# A minibinder against a bacterial calcineurin-like phosphoesterase

The starting design is a 67-residue minibinder that lays two of its strands along strands of its target, a bacterial calcineurin-like phosphoesterase domain-containing protein.

Target sequence: MALNSNLPVGRNSSQGAWLKADLAANSAKCTIAYWHFPLFSSSKHGNIEQVRDLWRTLYEDGADVVLGAHDHVYERFAPQDPDGAPDSVNGIREFVVGTGGAPPYPFVDVKPNSEVRLSTNGVLRLALKAGGYDWNFIAVNGPGDAGSGTCH

Starting design: QELVRDPDWVFSRDGGFLAAIRGNTLIFSAARADSPEIRRAFERARRLQDKLPPSREWRVIRIRVRR

The binder's third strand pairs with target Leu124 and Leu126, setting binder Phe28 against target Tyr34, Leu67 and Val97. Its fourth strand, Trp58 to Ile63, follows target Cys30 to Tyr34, while its helix covers target Val123, Ile138 and Val140.

All structures and shifts in binding described here are computed, not measured. Each design is compared with the parent, the best design so far. Changes always refer to the binder, and the target's residues are marked as such.

## The strands and their flanking loops

Problem: What does p.Leu3Phe/p.Ser55Glu do at two loop positions?

Solution: It is predicted to be neutral, and the parent stays. Position 3 has no lasting contact as either residue. Glu55 gives up the serine's packing against target Lys129, while binder Asp50 gains a salt bridge to target Arg125.

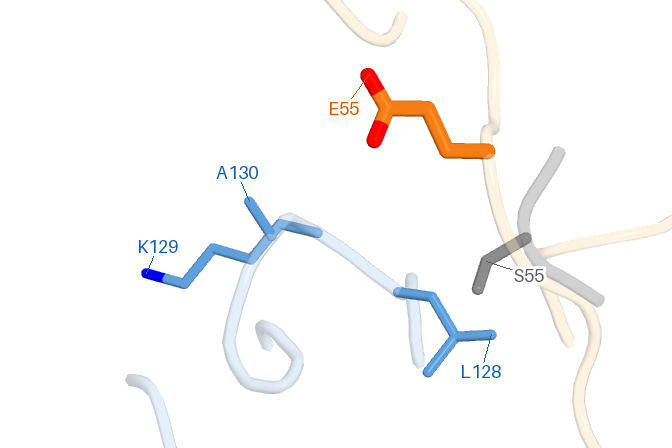
The p.Ser55Glu site near target Lys129, with the old side chain gray, the new one orange and target residues blue. The close-ups each come from a single predicted structure, whose polar contacts are dashed; some don't hold up in repeat predictions, and the text doesn't count them.

Problem: How does p.Leu26Phe/p.Ile63Thr, in the third and fourth strands, fare?

Solution: The pair is predicted to be deleterious. Phe26 keeps its backbone pairing and reaches further, to target Ile32, Tyr34, Leu67 and Leu128. The smaller, polar Thr63 still meets target Trp35 but loses target Leu19 and Leu54. That lost hydrophobic cover may outweigh the added ring, though either change could be responsible.

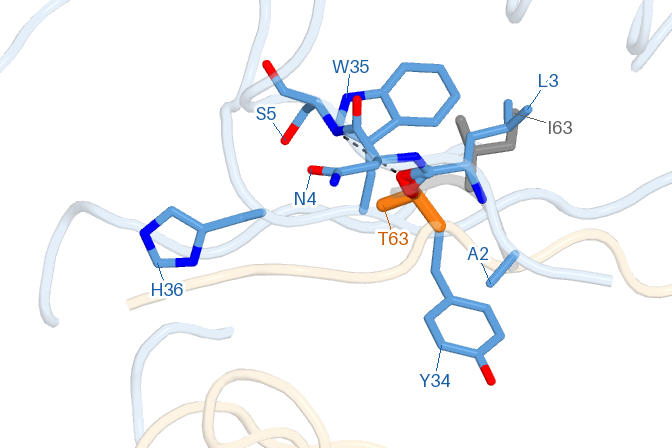
The p.Ile63Thr site beside target Leu3, Tyr34 and Trp35.

Problem: What happens with p.Glu57Ile/p.Ile63Trp, at either end of the fourth strand?

Solution: A deleterious effect is predicted. Ile57 cannot make the glutamate's hydrogen bond to the backbone of target Gly131, and it also leaves target Lys29. Trp63 adds contacts with target Gln15 and Trp18, but neighboring binder Arg62 loses its backbone bond to target Asn4. Touching more residues does not guarantee a better fit.

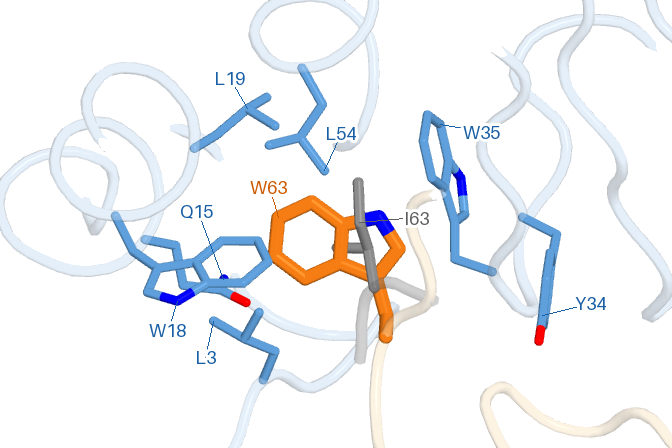
The p.Ile63Trp site among target Gln15, Trp18, Leu19, Trp35 and Leu54.

Problem: What is the effect of p.Phe17Val/p.Arg64Pro, in the second strand and the tail?

Solution: The prediction is neutral, so neither change is kept. Val17 rests against target Tyr34, whereas phenylalanine lies against target Trp35 and His36. Pro64 drops the arginine's hydrogen bond and packing with target Asn6. The two effects may be small, or they may cancel.

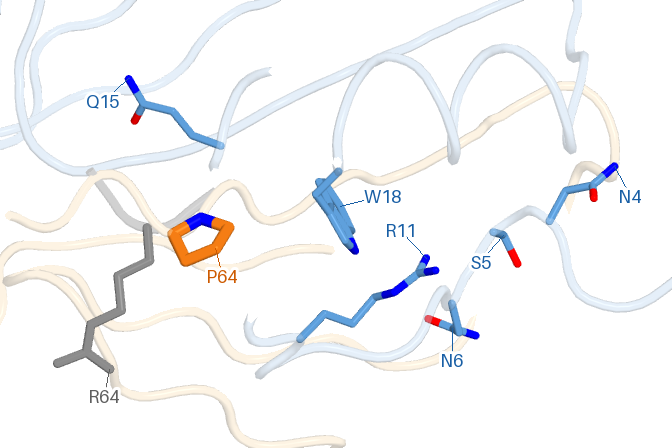
The p.Arg64Pro site with target Asn6, Arg11 and Gln15.

Problem: What follows from p.Ile38Ala/p.Arg59Leu, in the helix and fourth strand?

Solution: It is predicted to be strongly deleterious, and the binder can no longer be placed reliably. In the parent, Ile38 covers target Gly100, Asn121, Gly122 and Val140. Arg59 forms a salt bridge with target Asp61 and hydrogen bonds with target Leu23, Asn26 and Thr31. Alanine offers little packing surface and leucine has no polar tip, so both anchors are plausibly weakened.

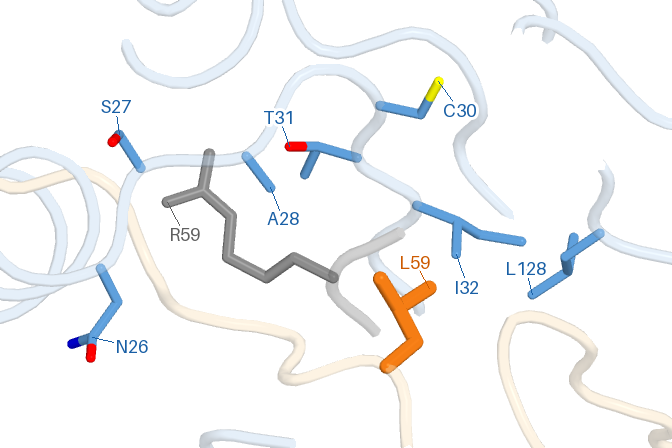
The p.Arg59Leu change overlaid on the parent's pose, near target Asn26, Cys30 and Thr31.

## The helix and the loop before it

Problem: How does the helix respond to p.Ile38Leu/p.Phe42Gln?

Solution: The changes are predicted to be deleterious. Leu38, branched differently from isoleucine, loses target Asn121. Gln42 packs against target Val123, which phenylalanine only grazes, but a polar amide may be a poor partner for that nonpolar side chain. Binder Ser29 also loses its hydrogen bond to target Gly100.

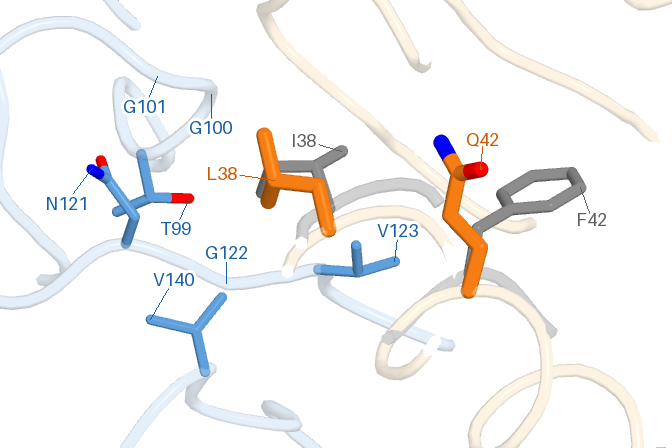
The p.Ile38Leu/p.Phe42Gln sites facing target Gly100, Asn121, Val123 and Val140.

Problem: What about p.Asp34Gln/p.Phe42Asp?

Solution: The prediction is strongly deleterious. Position 34 has no stable target contact and position 42 only brushes target Val123, before and after, so direct contacts do not explain the result. Binder Ile27 and Ala45 each lose an interaction with target Arg125. Replacing an aromatic ring with a charge may disturb the binder's own packing.

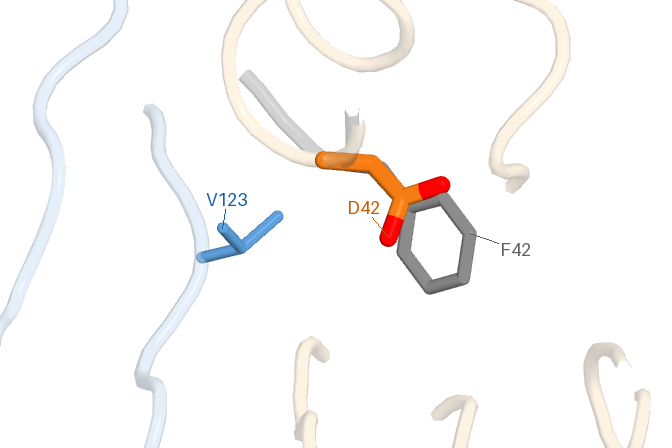
The p.Phe42Asp site next to target Val123.

## The sheet and the tail

Problem: What does p.Phe17Val/p.Arg66Pro do?

Solution: It is predicted to be beneficial, and this design becomes the parent. Val17 keeps target His36 and trades target Trp35 for Tyr34, while binder Phe28 gains target Gly68. Pro66 loses a backbone bond to target Gln50. Since Val17 also appears in a neutral design alongside Pro64, the proline's placement may matter, but neither change is tested alone.

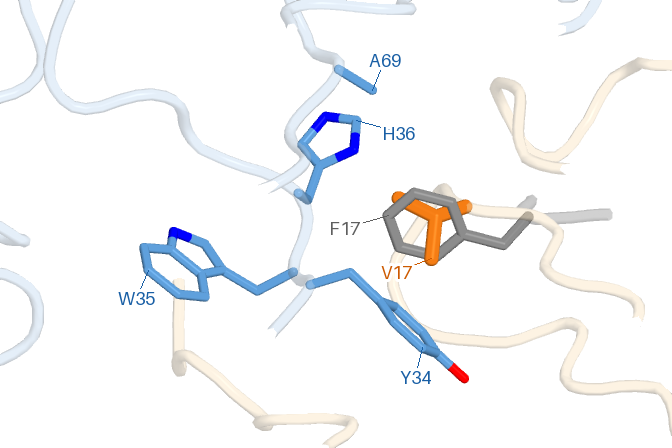
The p.Phe17Val site beside target Tyr34, Trp35 and His36.

Problem: How does the fourth strand take p.Ile61Leu/p.Arg62Gly?

Solution: A neutral effect is predicted, and the parent is retained. Leu61 preserves the backbone bonds to target Ile32 and Tyr34 and the packing against target Ala33. Gly62 loses most of the arginine's contact with target Tyr34. The intact strand pairing may be why this is tolerated.

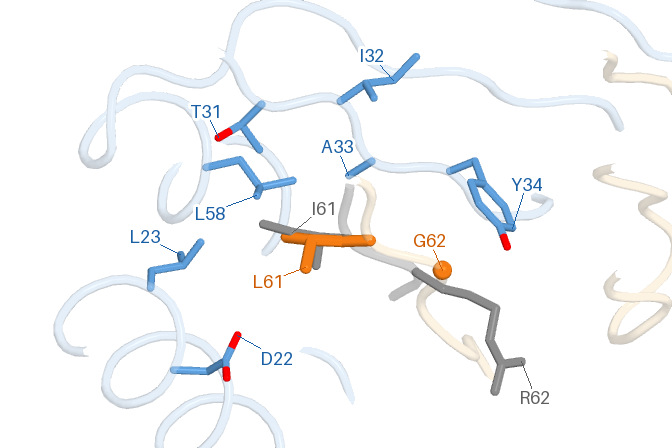
The p.Ile61Leu/p.Arg62Gly sites along target Ile32, Ala33 and Tyr34.

Problem: What comes of p.Asn24Gly/p.Arg59Leu?

Solution: The pair is predicted to be strongly deleterious, leaving no trustworthy bound arrangement. The parent's loop residue Asn24 bonds to target Leu128 through its backbone, as glycine could in principle do. Leucine, however, cannot replace the polar bonds from Arg59 to target Thr31 and Asp61. With both Leu59 designs faring alike, the missing arginine is the likeliest cause.

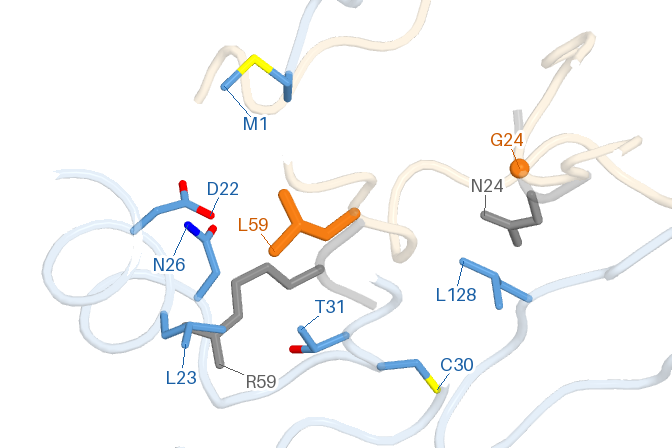
The p.Asn24Gly/p.Arg59Leu changes overlaid on the parent's pose, with target Leu23, Asn26, Thr31 and Leu128.

Problem: What is the effect of p.Ile27Val/p.Asp50Glu?

Solution: It is predicted to be deleterious. In the third strand, the shorter Val27 keeps target Val123 but no longer reaches target Arg125. In the loop after the helix, Glu50 loses the aspartate's salt bridge to that same arginine despite carrying the same charge. Side-chain length seems to matter around this target residue.

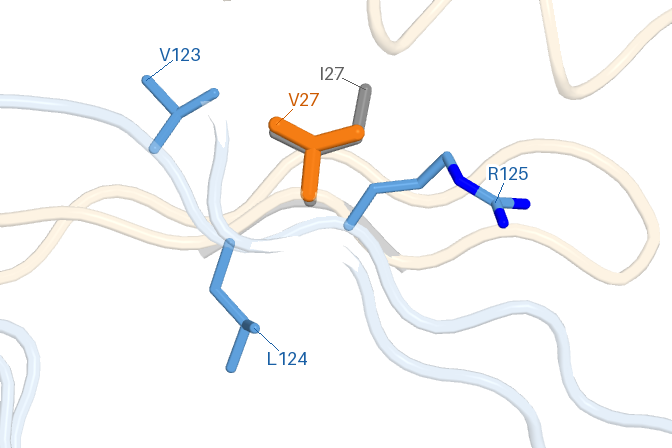
The p.Ile27Val site against target Val123, Leu124 and Arg125.

Problem: How does p.Ala30Asp/p.Ile61Leu, in the third and fourth strands, fare?

Solution: A beneficial effect is predicted, and both changes pass into the new parent. Asp30 keeps the backbone bond to target Val97 and adds hydrogen bonds to the backbone of target Thr99 and Gly100. Leu61 adds packing against target Thr31. Glycine-rich loops often offer backbone NH groups that suit a carboxylate, so Asp30 is the more plausible contributor, though it is not isolated.

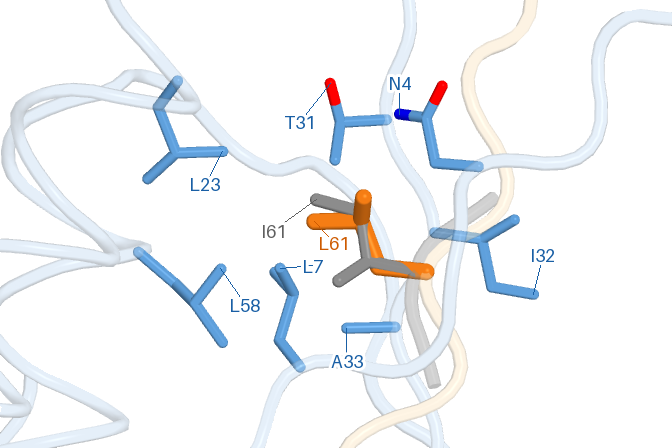
The p.Ile61Leu site near target Thr31, Ile32 and Ala33.

Problem: What does p.Thr25Gln/p.Ile63Ala do in the same two strands?

Solution: The prediction is deleterious. Gln25 exchanges packing against target Arg125 for a hydrogen bond to it. Ala63 holds its backbone pairing and still touches target Trp35, but falls short of target Val9 and Leu54. As with threonine, a small side chain may leave this hydrophobic patch underfilled.

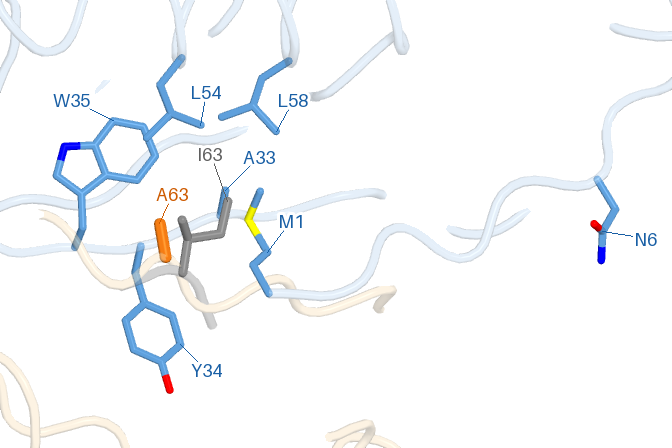
The p.Ile63Ala site with target Tyr34, Trp35 and Leu54.

Problem: What happens with p.Arg62Gly/p.Arg67Gln?

Solution: This combination is predicted to be deleterious. Gly62 loses packing against target Asn6, a backbone bond to target Leu7 and most contact with target Tyr34. At the tail's tip, Gln67 gains target Phe37. Gly62 is tolerated in an earlier design, so the cost may come from Gln67 or from the wider contacts Arg62 makes in this parent.

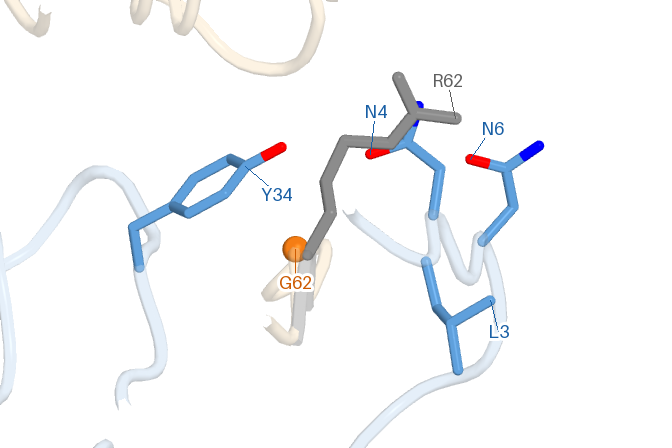
The p.Arg62Gly site near target Asn6 and Tyr34.

Problem: How do the loop changes p.Glu57Ser/p.Arg67Gln compare with the parent?

Solution: They are predicted to be deleterious. Ser57 retains backbone bonds to target Lys29 and Cys30, but loses packing against target Lys29 and Ala130 and the hydrogen bond to target Gly131. Serine is probably too short to span these two target loops. Position 67 has no stable partner either way.

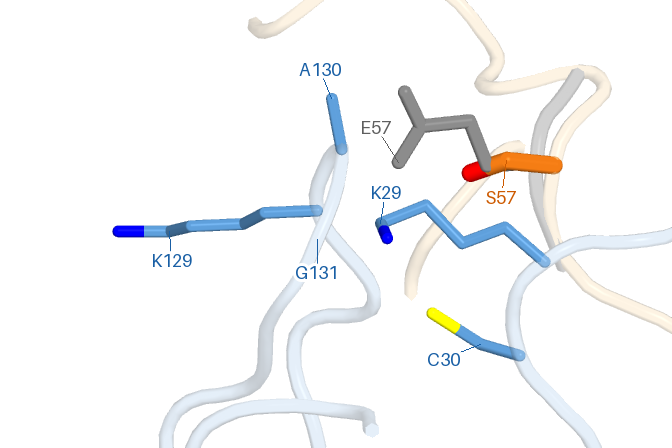
The p.Glu57Ser site with target Lys29, Cys30, Ala130 and Gly131.

Problem: How does the tail respond to p.Arg64Pro/p.Arg67Gln?

Solution: A deleterious effect is predicted. In this parent, Arg64 pairs with the backbone of target Leu7 and Val9. Proline, lacking a backbone NH, loses the pairing and merely skims target Gln15, while Gln67 stays unengaged. The starting design lacks that pairing, which may explain why Pro64 is tolerated there.

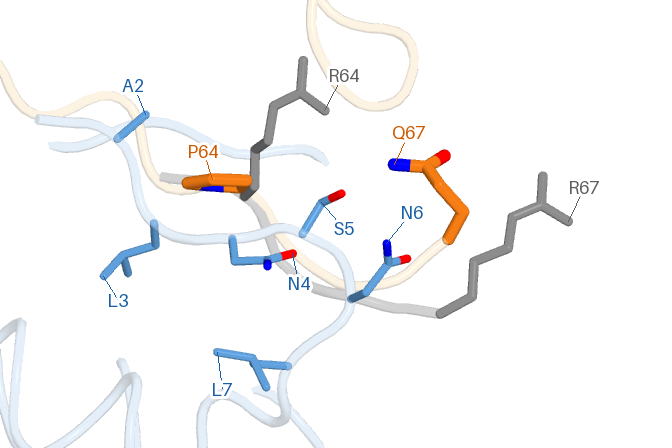
The p.Arg64Pro/p.Arg67Gln sites with target Ala2 through Leu7.

## The helix and the outer loops

Problem: What follows from p.Arg40Ala/p.Arg67Gln?

Solution: The pair is predicted to be deleterious. Helix position 40 makes no lasting target contact as either residue, and Gln67 only brushes target Phe37, so the contacts offer no explanation. Every design carrying Gln67 falls behind its parent, which casts suspicion on that change without isolating it.

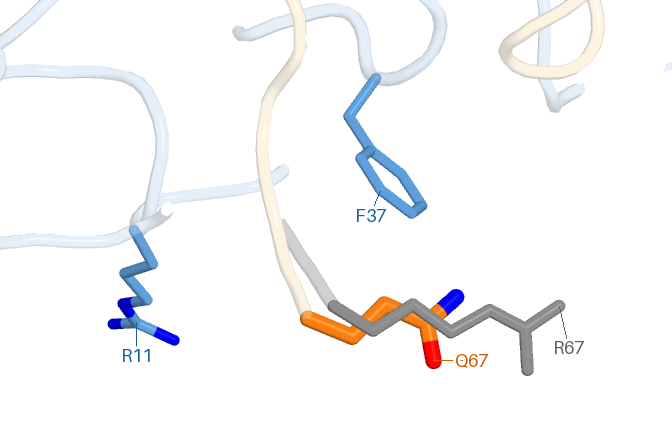
The p.Arg67Gln site near target Arg11 and Phe37.

Problem: What does p.Ile38Met/p.Arg64Pro do?

Solution: Its predicted effect is deleterious. Met38 gains target Gly101 but leaves target Val123, perhaps because a flexible, unbranched chain fills the site less snugly. Pro64 again loses the pairing with target Leu7 and Val9, forming a backbone hydrogen bond to target Gln15 instead. Either loss could matter.

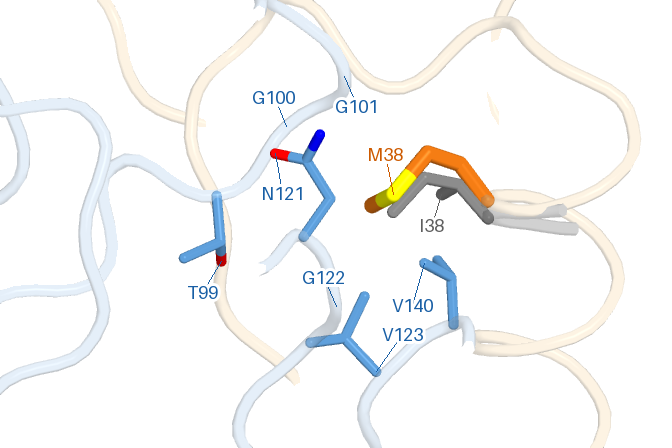
The p.Ile38Met site among target Gly100, Gly101, Val123 and Val140.

Problem: How does p.Ile38Met/p.Glu57Ser fare?

Solution: It is predicted to be strongly deleterious. Met38 picks up target Gly101 but loses both target Val123 and Val140, and binder Ala41 leaves target Ile138. Ser57 keeps only its backbone bonds, without the glutamate's reach to target Ala130 and Gly131. Loosening two separate parts of the interface may account for the size of the drop.

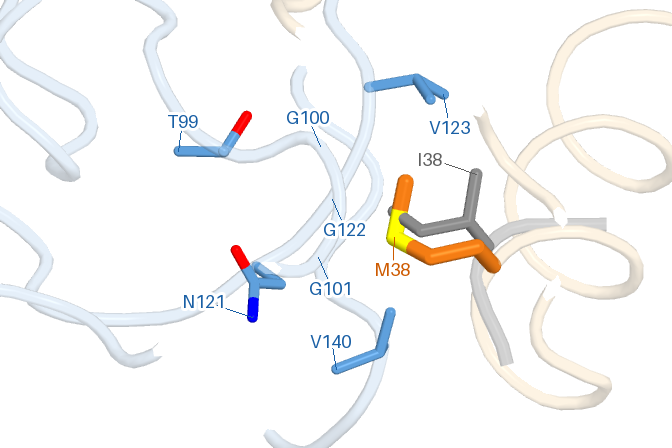
The p.Ile38Met site facing target Asn121, Gly122, Val123 and Val140.

## The whole interface

The best design carries p.Phe17Val/p.Ala30Asp/p.Ile61Leu/p.Arg66Pro. Together these changes are predicted to be strongly beneficial relative to the start, and the interface is modelled with confidence.

Final design: QELVRDPDWVFSRDGGVLAAIRGNTLIFSDARADSPEIRRAFERARRLQDKLPPSREWRVLRIRVPR

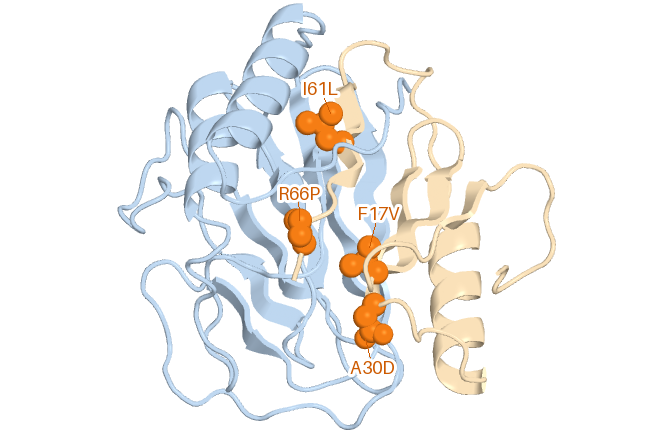
The final complex, with the target pale blue, the binder pale orange and side chains that differ from the start as orange spheres.

The predictions favor a binder that pairs its backbone with two target stretches, Cys30 to Tyr34 and Leu124 to Leu128. Binder Phe28 and Trp58 add broad aromatic packing, though neither is varied. Because changes come in pairs, preferences at single positions remain inferences.

Among polar binder residues, the predictions favor arginine at 59 for target Asp61 and nearby backbone, glutamate at 57 to reach target Gly131, and aspartate at 30 against the target's glycine-rich loop. Ile27 and Asp50 appear to suit target Arg125. For hydrophobic packing, isoleucine is preferred at 38, over target Val123 and Val140, and at 63, against target Trp35 and Leu54. Valine fits at 17, leucine or isoleucine at 61, and proline at 66.

The predictions argue most strongly against leucine at binder position 59. They also disfavor reshaping Ile38 or Ile63, shortening Glu57, putting a polar or charged residue at 42, placing glutamine at 67, and introducing proline at 64 where the tail pairs with the target's backbone.